A site built from open strand edges and patches of hydrophobic side chains poses a double chemical problem: a binder has to supply hydrogen-bond partners for the backbone while fitting nonpolar groups around it. The target here, an endonuclease NucS C-terminal domain-containing protein from Burkholderiales, offered such a site. All structures and binding effects below were computed, and none was measured.

Target sequence, possibly a single domain: MERQAPRKYLVVEPGADGAVSVTEMKRWCRQNPDRRPPNTDPDRGNSQKLARAFGYAGWSVELTATEVRISPSKEAAVQAAAVLDAESEPLEDEGESSEETAFALERQLQDFMVSNLRAIPVNGKRLRLHVDETSDGVEYPTSSNRRIDILARDEDDNFIVFELKRGQAPDSAIGQLLNYMGWVKLNLAKDKQVTGVIVARDISERMREAIVMTTNITLFEYQLRFELSAISQATATA

Starting minibinder, 68 residues: MKERVSLRFRNKDGEIVEVPADYRLSLILSSGGKEIYIPVKPKNDEDLAKFLEFYFAEQGPQLLRFRR

Folding the sequences together gives this model.
């Protein structure tokens, strides 16, 4: 099948702290009209022609068996390849996780997100954890005995409210997030903006449709990747 | 960047053998057709163990269970 499938055309860009952003090429061009090079109108050419136009403008264009990768420089392409290229084998299944396991995993997701906030831009701005005299932004207490999973600030000191769900995010997560955003707006933000973020393994089509009616909520699906590469010789290396 | 671990497995004689391997850990966030690949660099073995515990639980029963 892969021999007959068209190659994916991807724009890959470095982010903060070694992160790499990947966007389908035509979508990237639609999202970045002021940054795209000449002759990259996504509505006026096939993908191969557009990729060539990136190359003519000095972008790095790299072919693999399944993808065409477009990066703003050779350095960016090397950095992206180091992050993106991986081999792994699937495991046979064992069984189902318990509810206690799901709760523990949500805390671990929280820890990973907090440790990597700087690598996760929201509205194009870098984030930091909120800290005040009462609490840091991890499990931030509200007046109703409920706690915000992660409360962050952007470069302009606006507030970012994270709601984390292991597995599929239920529709109720939107309501829960809006309650926290409202509390932050009324009690902390004064004249600053408040943005919401839902992070889950799976985001339903219904939730994607519902979010269209909002202006300040972003959805992320998460995935973890662990890759092993055997070393061909098990000798000491200098 | 790749990090190194030692894989431990039992050979045909029943002896435990250690073989070095390179590994990489990543958290991937997806929104609106855009993906952000975030390399995860554990500080120590405890930190690595926590990530792997999360990783295996998220993969479900089809986790990194090597074929025979």
């Amino acid at each position: 099948m892969e021999r007959q499938a068209p190659r994916k055309y991807l724009v890959v860009e470095p982010g903060a702290d070694g992160a790499v952003s990947v966007t389908e090429m035509k979508r990237w061009c639609r999202q970045n009209p002021d940054r795209r090079p000449p002759n990259t109108d996504p509505d006026r050419g096939n993908s191969q022609k557009l990729a060539r136009a990136f190359g003519y403008a000095g972008w790095s264009v790299e072919l693999t068996a399944t993808e065409v990768r477009i990066s703003p420089s050779k350095e960016a392409a090397v950095q992206a390849a180091a992050v993106l290229d991986a081999e792994s084998e699937p495991l046979e299944d064992e069984g189902e996780s318990s509810e206690e396991t799901a709760f523990a995993l949500e805390r671990q997701l929280q820890d990973f997100m907090v440790s990597n906030l700087r690598a996760i831009p929201v509205n194009g701005k870098r984030l930091r954890l909120h800290v005040d005299e009462t609490s840091d932004g991890v499990e931030y207490p509200t007046s109703s005995n409920r706690r915000i999973d992660i409360l962050a600030r952007d470069e302009d000191d606006n507030f970012i409210v994270f709601e984390l769900k292991r597995g599929q995010a239920p529709d109720s997560a939107i309501g829960q997030l809006l309650n926290y955003m409202g509390w932050v707006k009324l009690n902390l933000a004064k004249d600053k903006q408040v943005t919401g973020v839902i992070v889950a393994r799976d985001i339903s089509e219904r939730m994607r449709e519902a979010i269209v009616m909002t202006t300040n909520i972003t959805l992320f699906e998460y995935q973890l990747r662990f890759e092993l590469s055997a070393i061909s010789q098990a000798t000491a290396t200098a | 960047m790749k990090e190194r671990v030692s894989l431990r497995f039992r050979n045909k004689d029943g002896e435990i053998v250690e073989v070095p391997a390179d590994y990489r850990l990543s958290l991937i966030l997806s929104s609106g057709g855009k993906e952000i690949y975030i390399p995860v660099k554990p500080k120590n073995d405890e930190d690595l163990a926590k990530f792997l515990e999360f990783y295996f639980a998220e993969q479900g029963p089809q986790l990194l269970r090597f074929r025979r």

At the start, the binder's second strand paired with the target strand running from E221 to S229, and its third strand paired with target V20 and V22. Its helix lay against target L105, F112, L224 and F226. Each design was made from the best one so far, called the reference, and compared with it.

## Design 1: P20D and E53R

The predicted effect of P20D with E53R on binding was positive. Binder P20, in the second strand, had rested against target I231. D20 formed backbone hydrogen bonds with I231 and S232, and its side chain also bonded to S232. Proline lacks a backbone NH, so replacing it plausibly let the strand pairing extend. In the helix, E53 had grazed target L105 and Q108, while R53 made no lasting contact. The pose shifted, and binder I16 and V17 reached target A236 and Q233. Neither swap was tested alone, and both were carried forward.

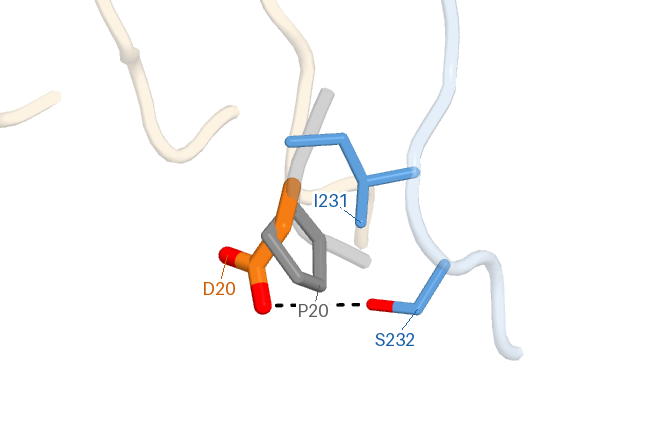
P20D beside target I231 and S232, with the old binder laid onto the new pose, the old side chain in gray, the new one in orange and target residues in blue. Throughout, dashed lines are the polar contacts of just the one model drawn; a bond that most other predictions lack is treated as absent in the text.

## Design 2: E18F and D47H

E18F with D47H neither raised nor lowered the predicted affinity. In the second strand, E18 had paired with the backbone of target A234, whereas F18 only brushed A236. In the helix, D47 had scarcely reached target Q108, and H47 lay against it and formed a hydrogen bond. The loss and gain may have offset each other. The reference stayed.

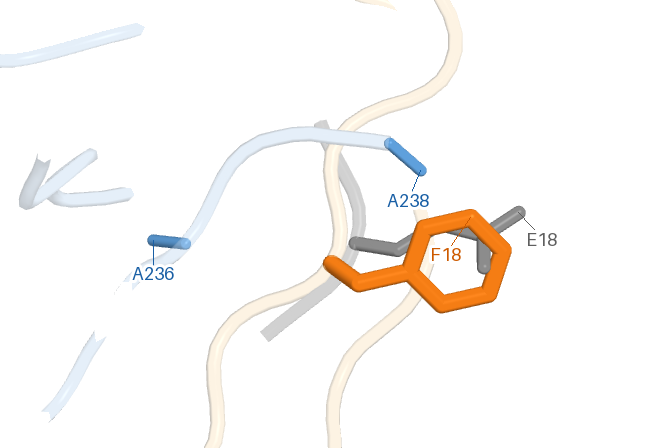
E18F near target A236 and A238, with the old binder laid onto the new pose.

## Design 3: L29S

Predicted affinity after L29S stood below that of the reference. Binder L29, in the second strand, had nestled among target M113, I120, F220 and Y222. Serine kept only F220 and added a hydrogen bond to the backbone of E221, probably poor compensation for vacating a hydrophobic pocket. The pose shifted, and binder S31 lost its bond to the backbone of target L219. The swap was dropped.

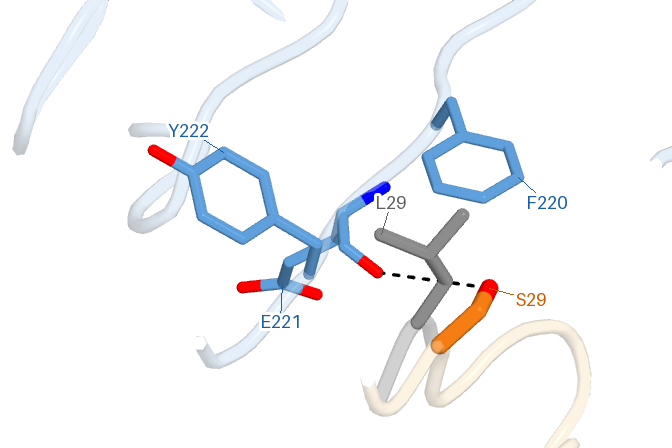
L29S with target F220, E221 and Y222, the old binder laid onto the new pose.

## Design 4: Y55W

With Y55W, the binder was predicted to hold more tightly than the reference. Y55, in the helix, had touched target L91, F226 and L228, and tryptophan kept only the latter two. Its broader ring may have covered that nonpolar patch better, though the contacts alone did not explain the gain. This design became the reference.

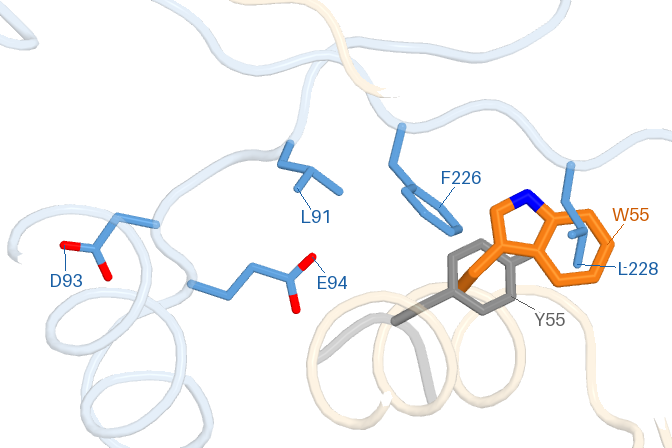
Y55W among target L91, D93, E94, F226 and L228.

## Design 5: L29V and K41Y

The computed effect of L29V with K41Y was strongly negative. Like serine before it, valine at binder position 29 kept target F220 but lost M113, I120 and Y222. Loop residue K41 had only skimmed target F112, and Y41 found no stable partner. The pose shifted, and binder F51 and L52 came away from target F226 and L228, respectively. Valine was probably too short for the pocket despite being hydrophobic, although K41Y may have shared in the loss. Neither swap was kept.

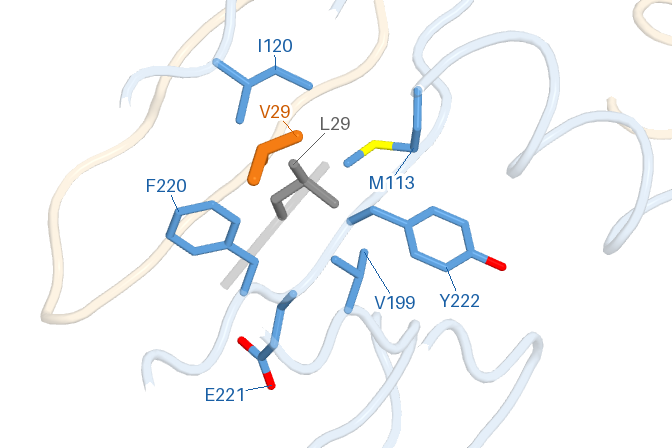
L29V with target M113, I120, V199, F220, E221 and Y222.

## Design 6: F54D

F54D left the modelled affinity about where it was. Binder F54 had been surrounded by target side chains in the starting design, but in this reference it only grazed T101. Aspartate made no lasting contact. The ring apparently had little to contribute in this pose, which would explain why such a drastic change in chemistry was tolerated. The reference was unchanged.

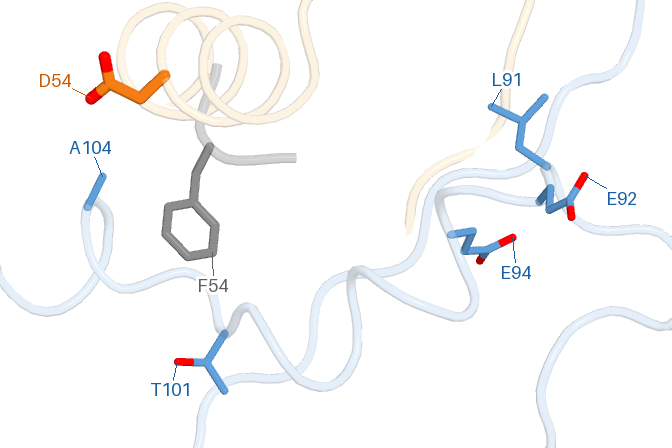
F54D near target L91, E92, E94, T101 and A104.

## Design 7: E35N and P42A

Predicted affinity after E35N and P42A fell below that of the reference. In the third strand, N35 retained the backbone pairing that E35 had made with target V22. In the following loop, alanine lost the faint contact of P42 with target Q108. These small changes did not explain the decline, though losing a charge or loosening the loop might have mattered. Both swaps were discarded.

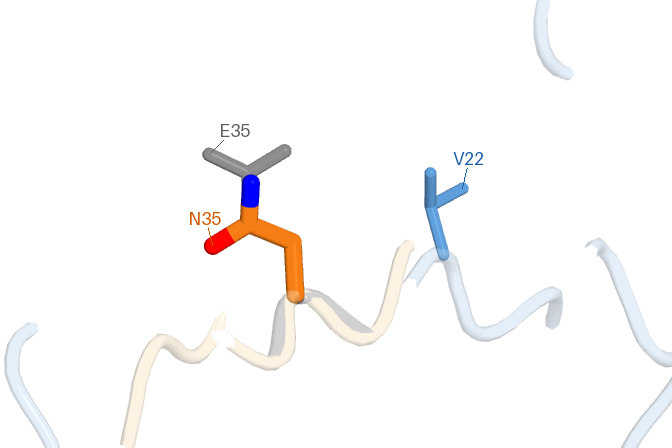
E35N beside target V22.

## Design 8: D22E

The D22E binder was expected to be tighter than the reference. Both residues, in the second strand, paired with the backbone of target S229 and leaned on I231. Nearby, binder D20 gained contact with I231 and a further hydrogen bond to S232, while binder E18, V19 and A21 lost contacts. Glutamate generally suits a strand better than aspartate, so it may have steadied this stretch. The swap was carried forward.

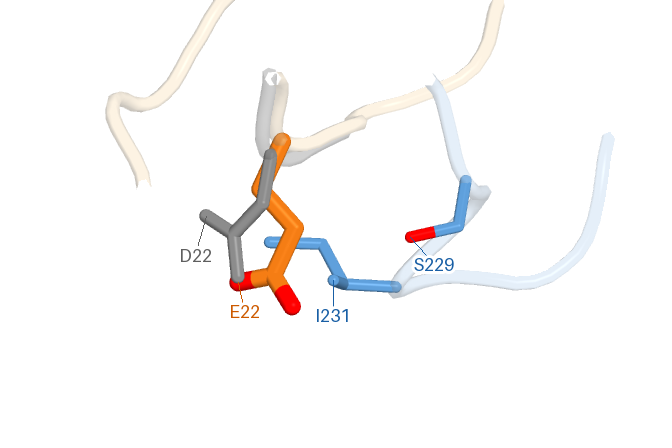
D22E beside target S229 and I231.

## Design 9: D45L and F51I

D45L with F51I had a large negative effect on predicted binding. Helix position 45 made no steady contact with either side chain. Binder F51, however, had bridged target L91, L105, Q108, L224 and F226, and isoleucine retained only glancing contact with Q108 and L224. The pose shifted, and binder I16 lost its pairing with target T237. Loss of the ring was the likelier cause, although the swaps were not separated. Neither was retained.

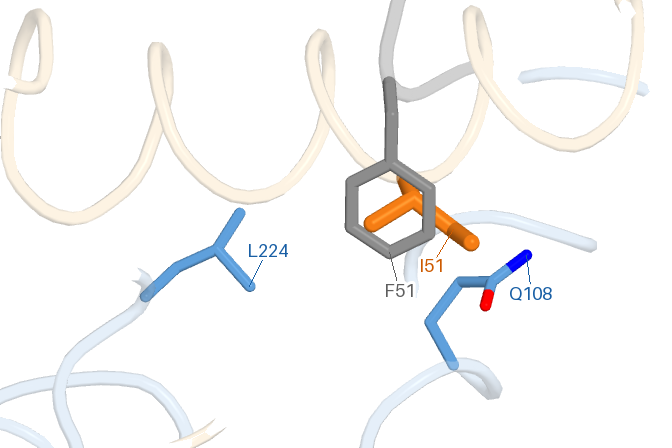
F51I near target Q108 and L224, with the old binder laid onto the new pose.

## Design 10: F66I

F66I lowered the predicted affinity. In this reference, binder F66 in the fourth strand had no persistent target contact, and neither did I66. Elsewhere, binder K43 and D47 gained hydrogen bonds to target Q108, while I16 lost its pairing with target T237 and D20 lost some of its hold on I231 and S232. Any effect was presumably indirect, perhaps through the binder's own fold. The swap was set aside.

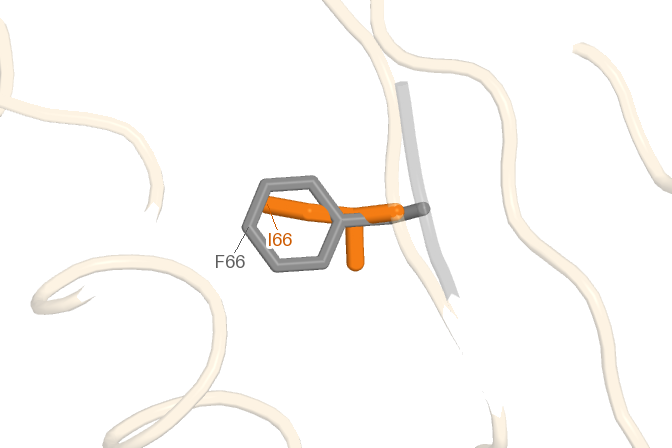
F66I, with the old binder laid onto the new pose and no target residue close enough to draw.

## Design 11: F51L

Computed affinity after F51L stood below that of the reference. Leucine in the binder's helix still reached target L105 and F226 but gave up L91, Q108 and L224. Together with the isoleucine result, this suggested that the space called for the breadth of an aromatic ring and that hydrophobicity alone was not enough. F51 stayed.

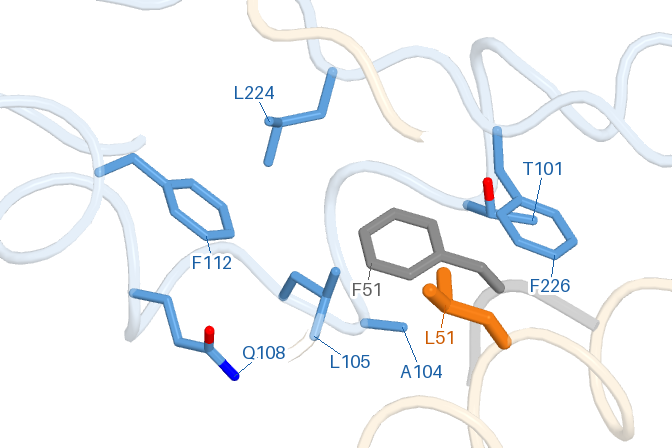
F51L among target T101, A104, L105, Q108, F112, L224 and F226.

## Design 12: K43H and F66I

With K43H and F66I, the binder was predicted to be looser than the reference. Loop residue K43 had formed a salt bridge with target D111. Histidine, shorter and mostly uncharged, lost that bridge but lay against D111 and Q108, bonding to Q108 through its backbone. I66 again made no steady contact. Because F66I had lowered the prediction by itself, the decline could not be pinned on the salt bridge. Both swaps were dropped.

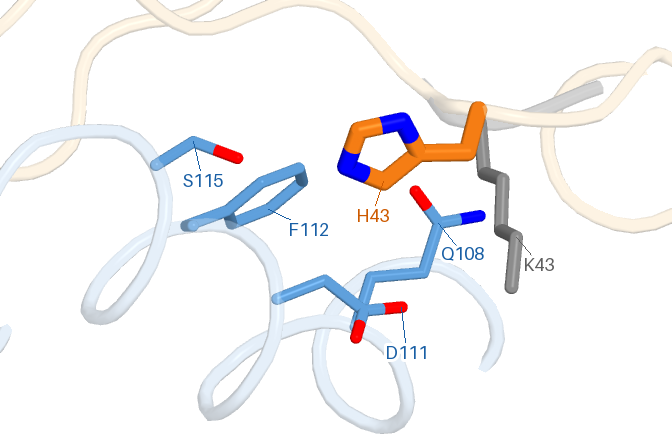
K43H near target Q108, D111, F112 and S115.

## Design 13: Q62T

The predicted effect of Q62T was neutral. Binder Q62, in the fourth strand, had paired with target L91 in the starting design but no longer did so in the reference. Threonine had no regular partner either, so there was probably little to gain or lose. The reference remained.

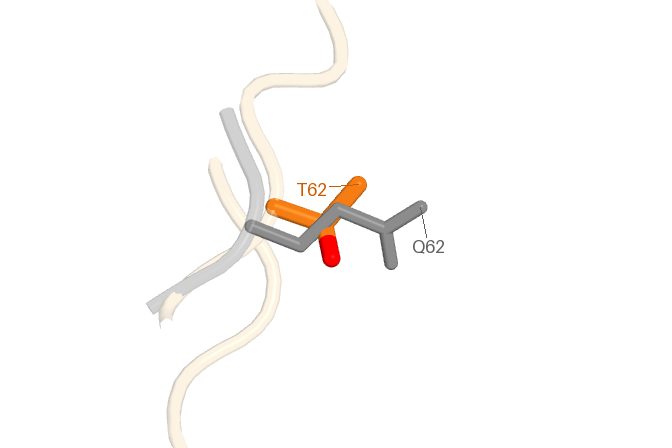
Q62T, with no target residue close enough to draw.

## Design 14: R65S

R65S neither raised nor lowered the expected affinity. Neither arginine nor serine at this fourth-strand position engaged the target, and no other contacts changed. The positive charge appeared dispensable, but the swap was not adopted.

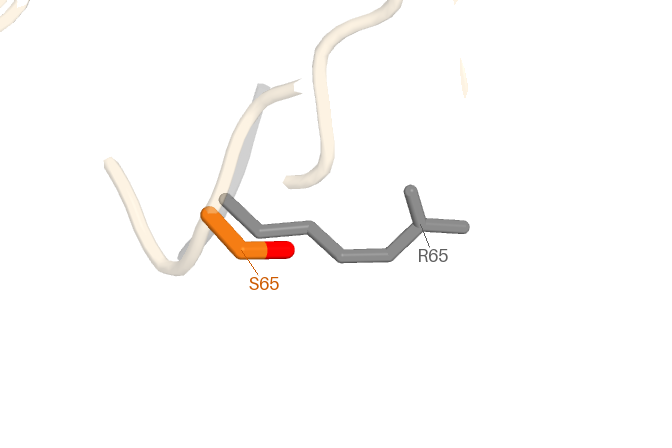
R65S, with no target residue near enough to be shown.

## Design 15: K34S

Modelled affinity after K34S stood level with the reference. K34, in the third strand, had lightly brushed target S21, V22 and T23. Serine settled against T23 and formed a hydrogen bond with it. Such a bond may gain little when it merely replaces bonds to water. The swap was not carried forward.

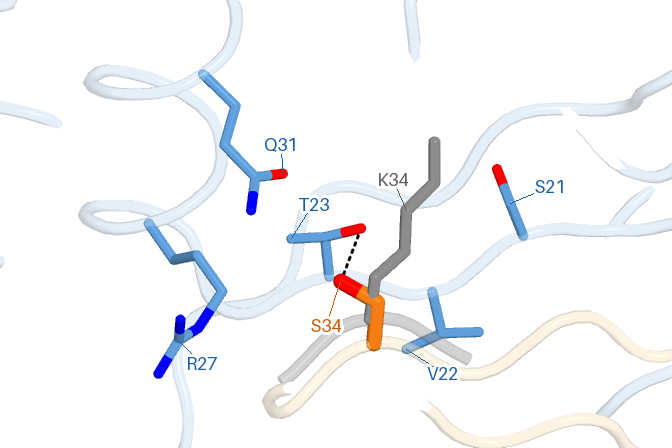
K34S near target S21, V22, T23, R27 and Q31.

## Design 16: S30R and K41R

With S30R and K41R, predicted binding was on par with the reference. R30, in the second strand, kept the backbone pairing of S30 with target E221 and added a hydrogen bond to Q223. Like lysine, R41 in the loop only skimmed target F112. Elsewhere, binder D20 lost its backbone bonds to target S232, and binder R24 came close to the like-charged target R225, possibly cancelling any gain. The reference stood.

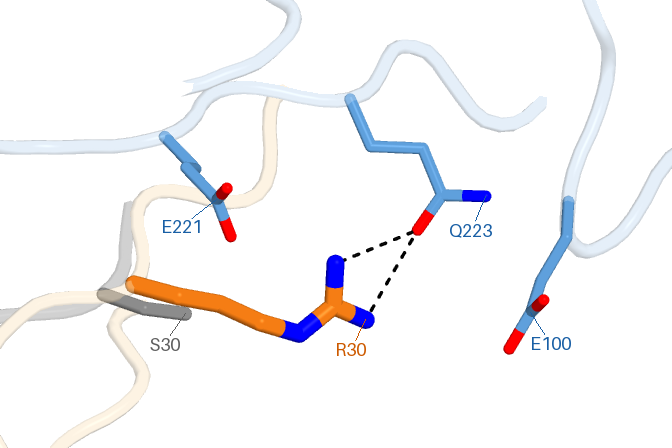
S30R near target E100, E221 and Q223.

## Design 17: S30N

The computed effect of S30N was neutral. Asparagine preserved the backbone pairing with target E221, as serine and arginine had. Binder position 30 therefore seemed to contribute mainly through its backbone. The swap was not kept.

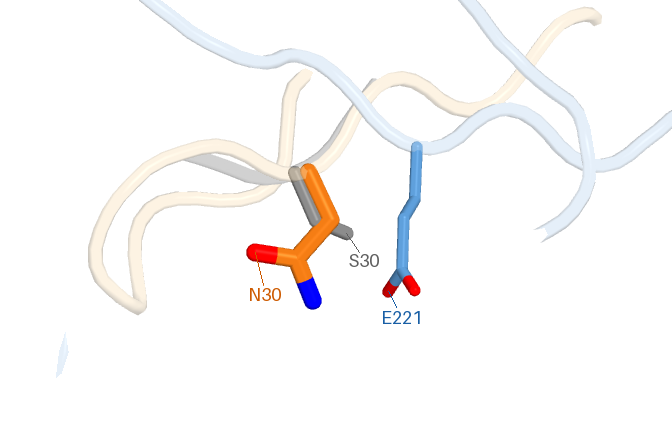
S30N beside target E221.

## The final design

The best design overall was design 8, carrying P20D, D22E, E53R and Y55W. It was predicted to bind far better than the start, and its interface was modelled with confidence.

Final sequence: MKERVSLRFRNKDGEIVEVDAEYRLSLILSSGGKEIYIPVKPKNDEDLAKFLRFWFAEQGPQLLRFRR

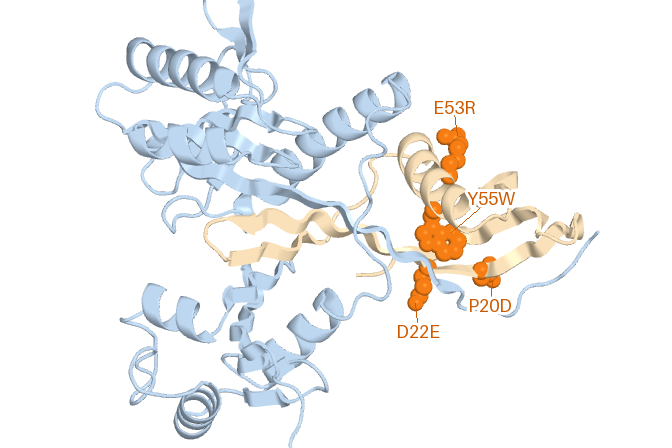
The final complex, with the target in pale blue, the binder in pale orange and the side chains that differ from the start as orange spheres.

## What this target wants

The predictions favored long backbone pairing between the binder's second strand and the target from E221 to T237, alongside the third strand's pairing with target V20 and V22. Within the second strand, they favored glutamate over aspartate at binder position 22. Aspartate in place of proline at 20 accompanied the extended pairing, though it was only introduced together with E53R.

Among the binder's side chains, the predictions favored leucine at 29 for the pocket of target M113, I120, F220 and Y222, phenylalanine at 51 between target L105, L224 and F226, and tryptophan at 55 over target F226 and L228. Binder positions 30, 34, 54, 62 and 65 tolerated the polar replacements tried, and added hydrogen bonds at the margins brought no clear predicted benefit.

The changes to avoid, by these predictions, were shorter side chains at 29, aliphatic ones at 51, and the combination of E35N and P42A. Isoleucine at 66 was also disfavored, even though that position made no steady contact with the target in the final design.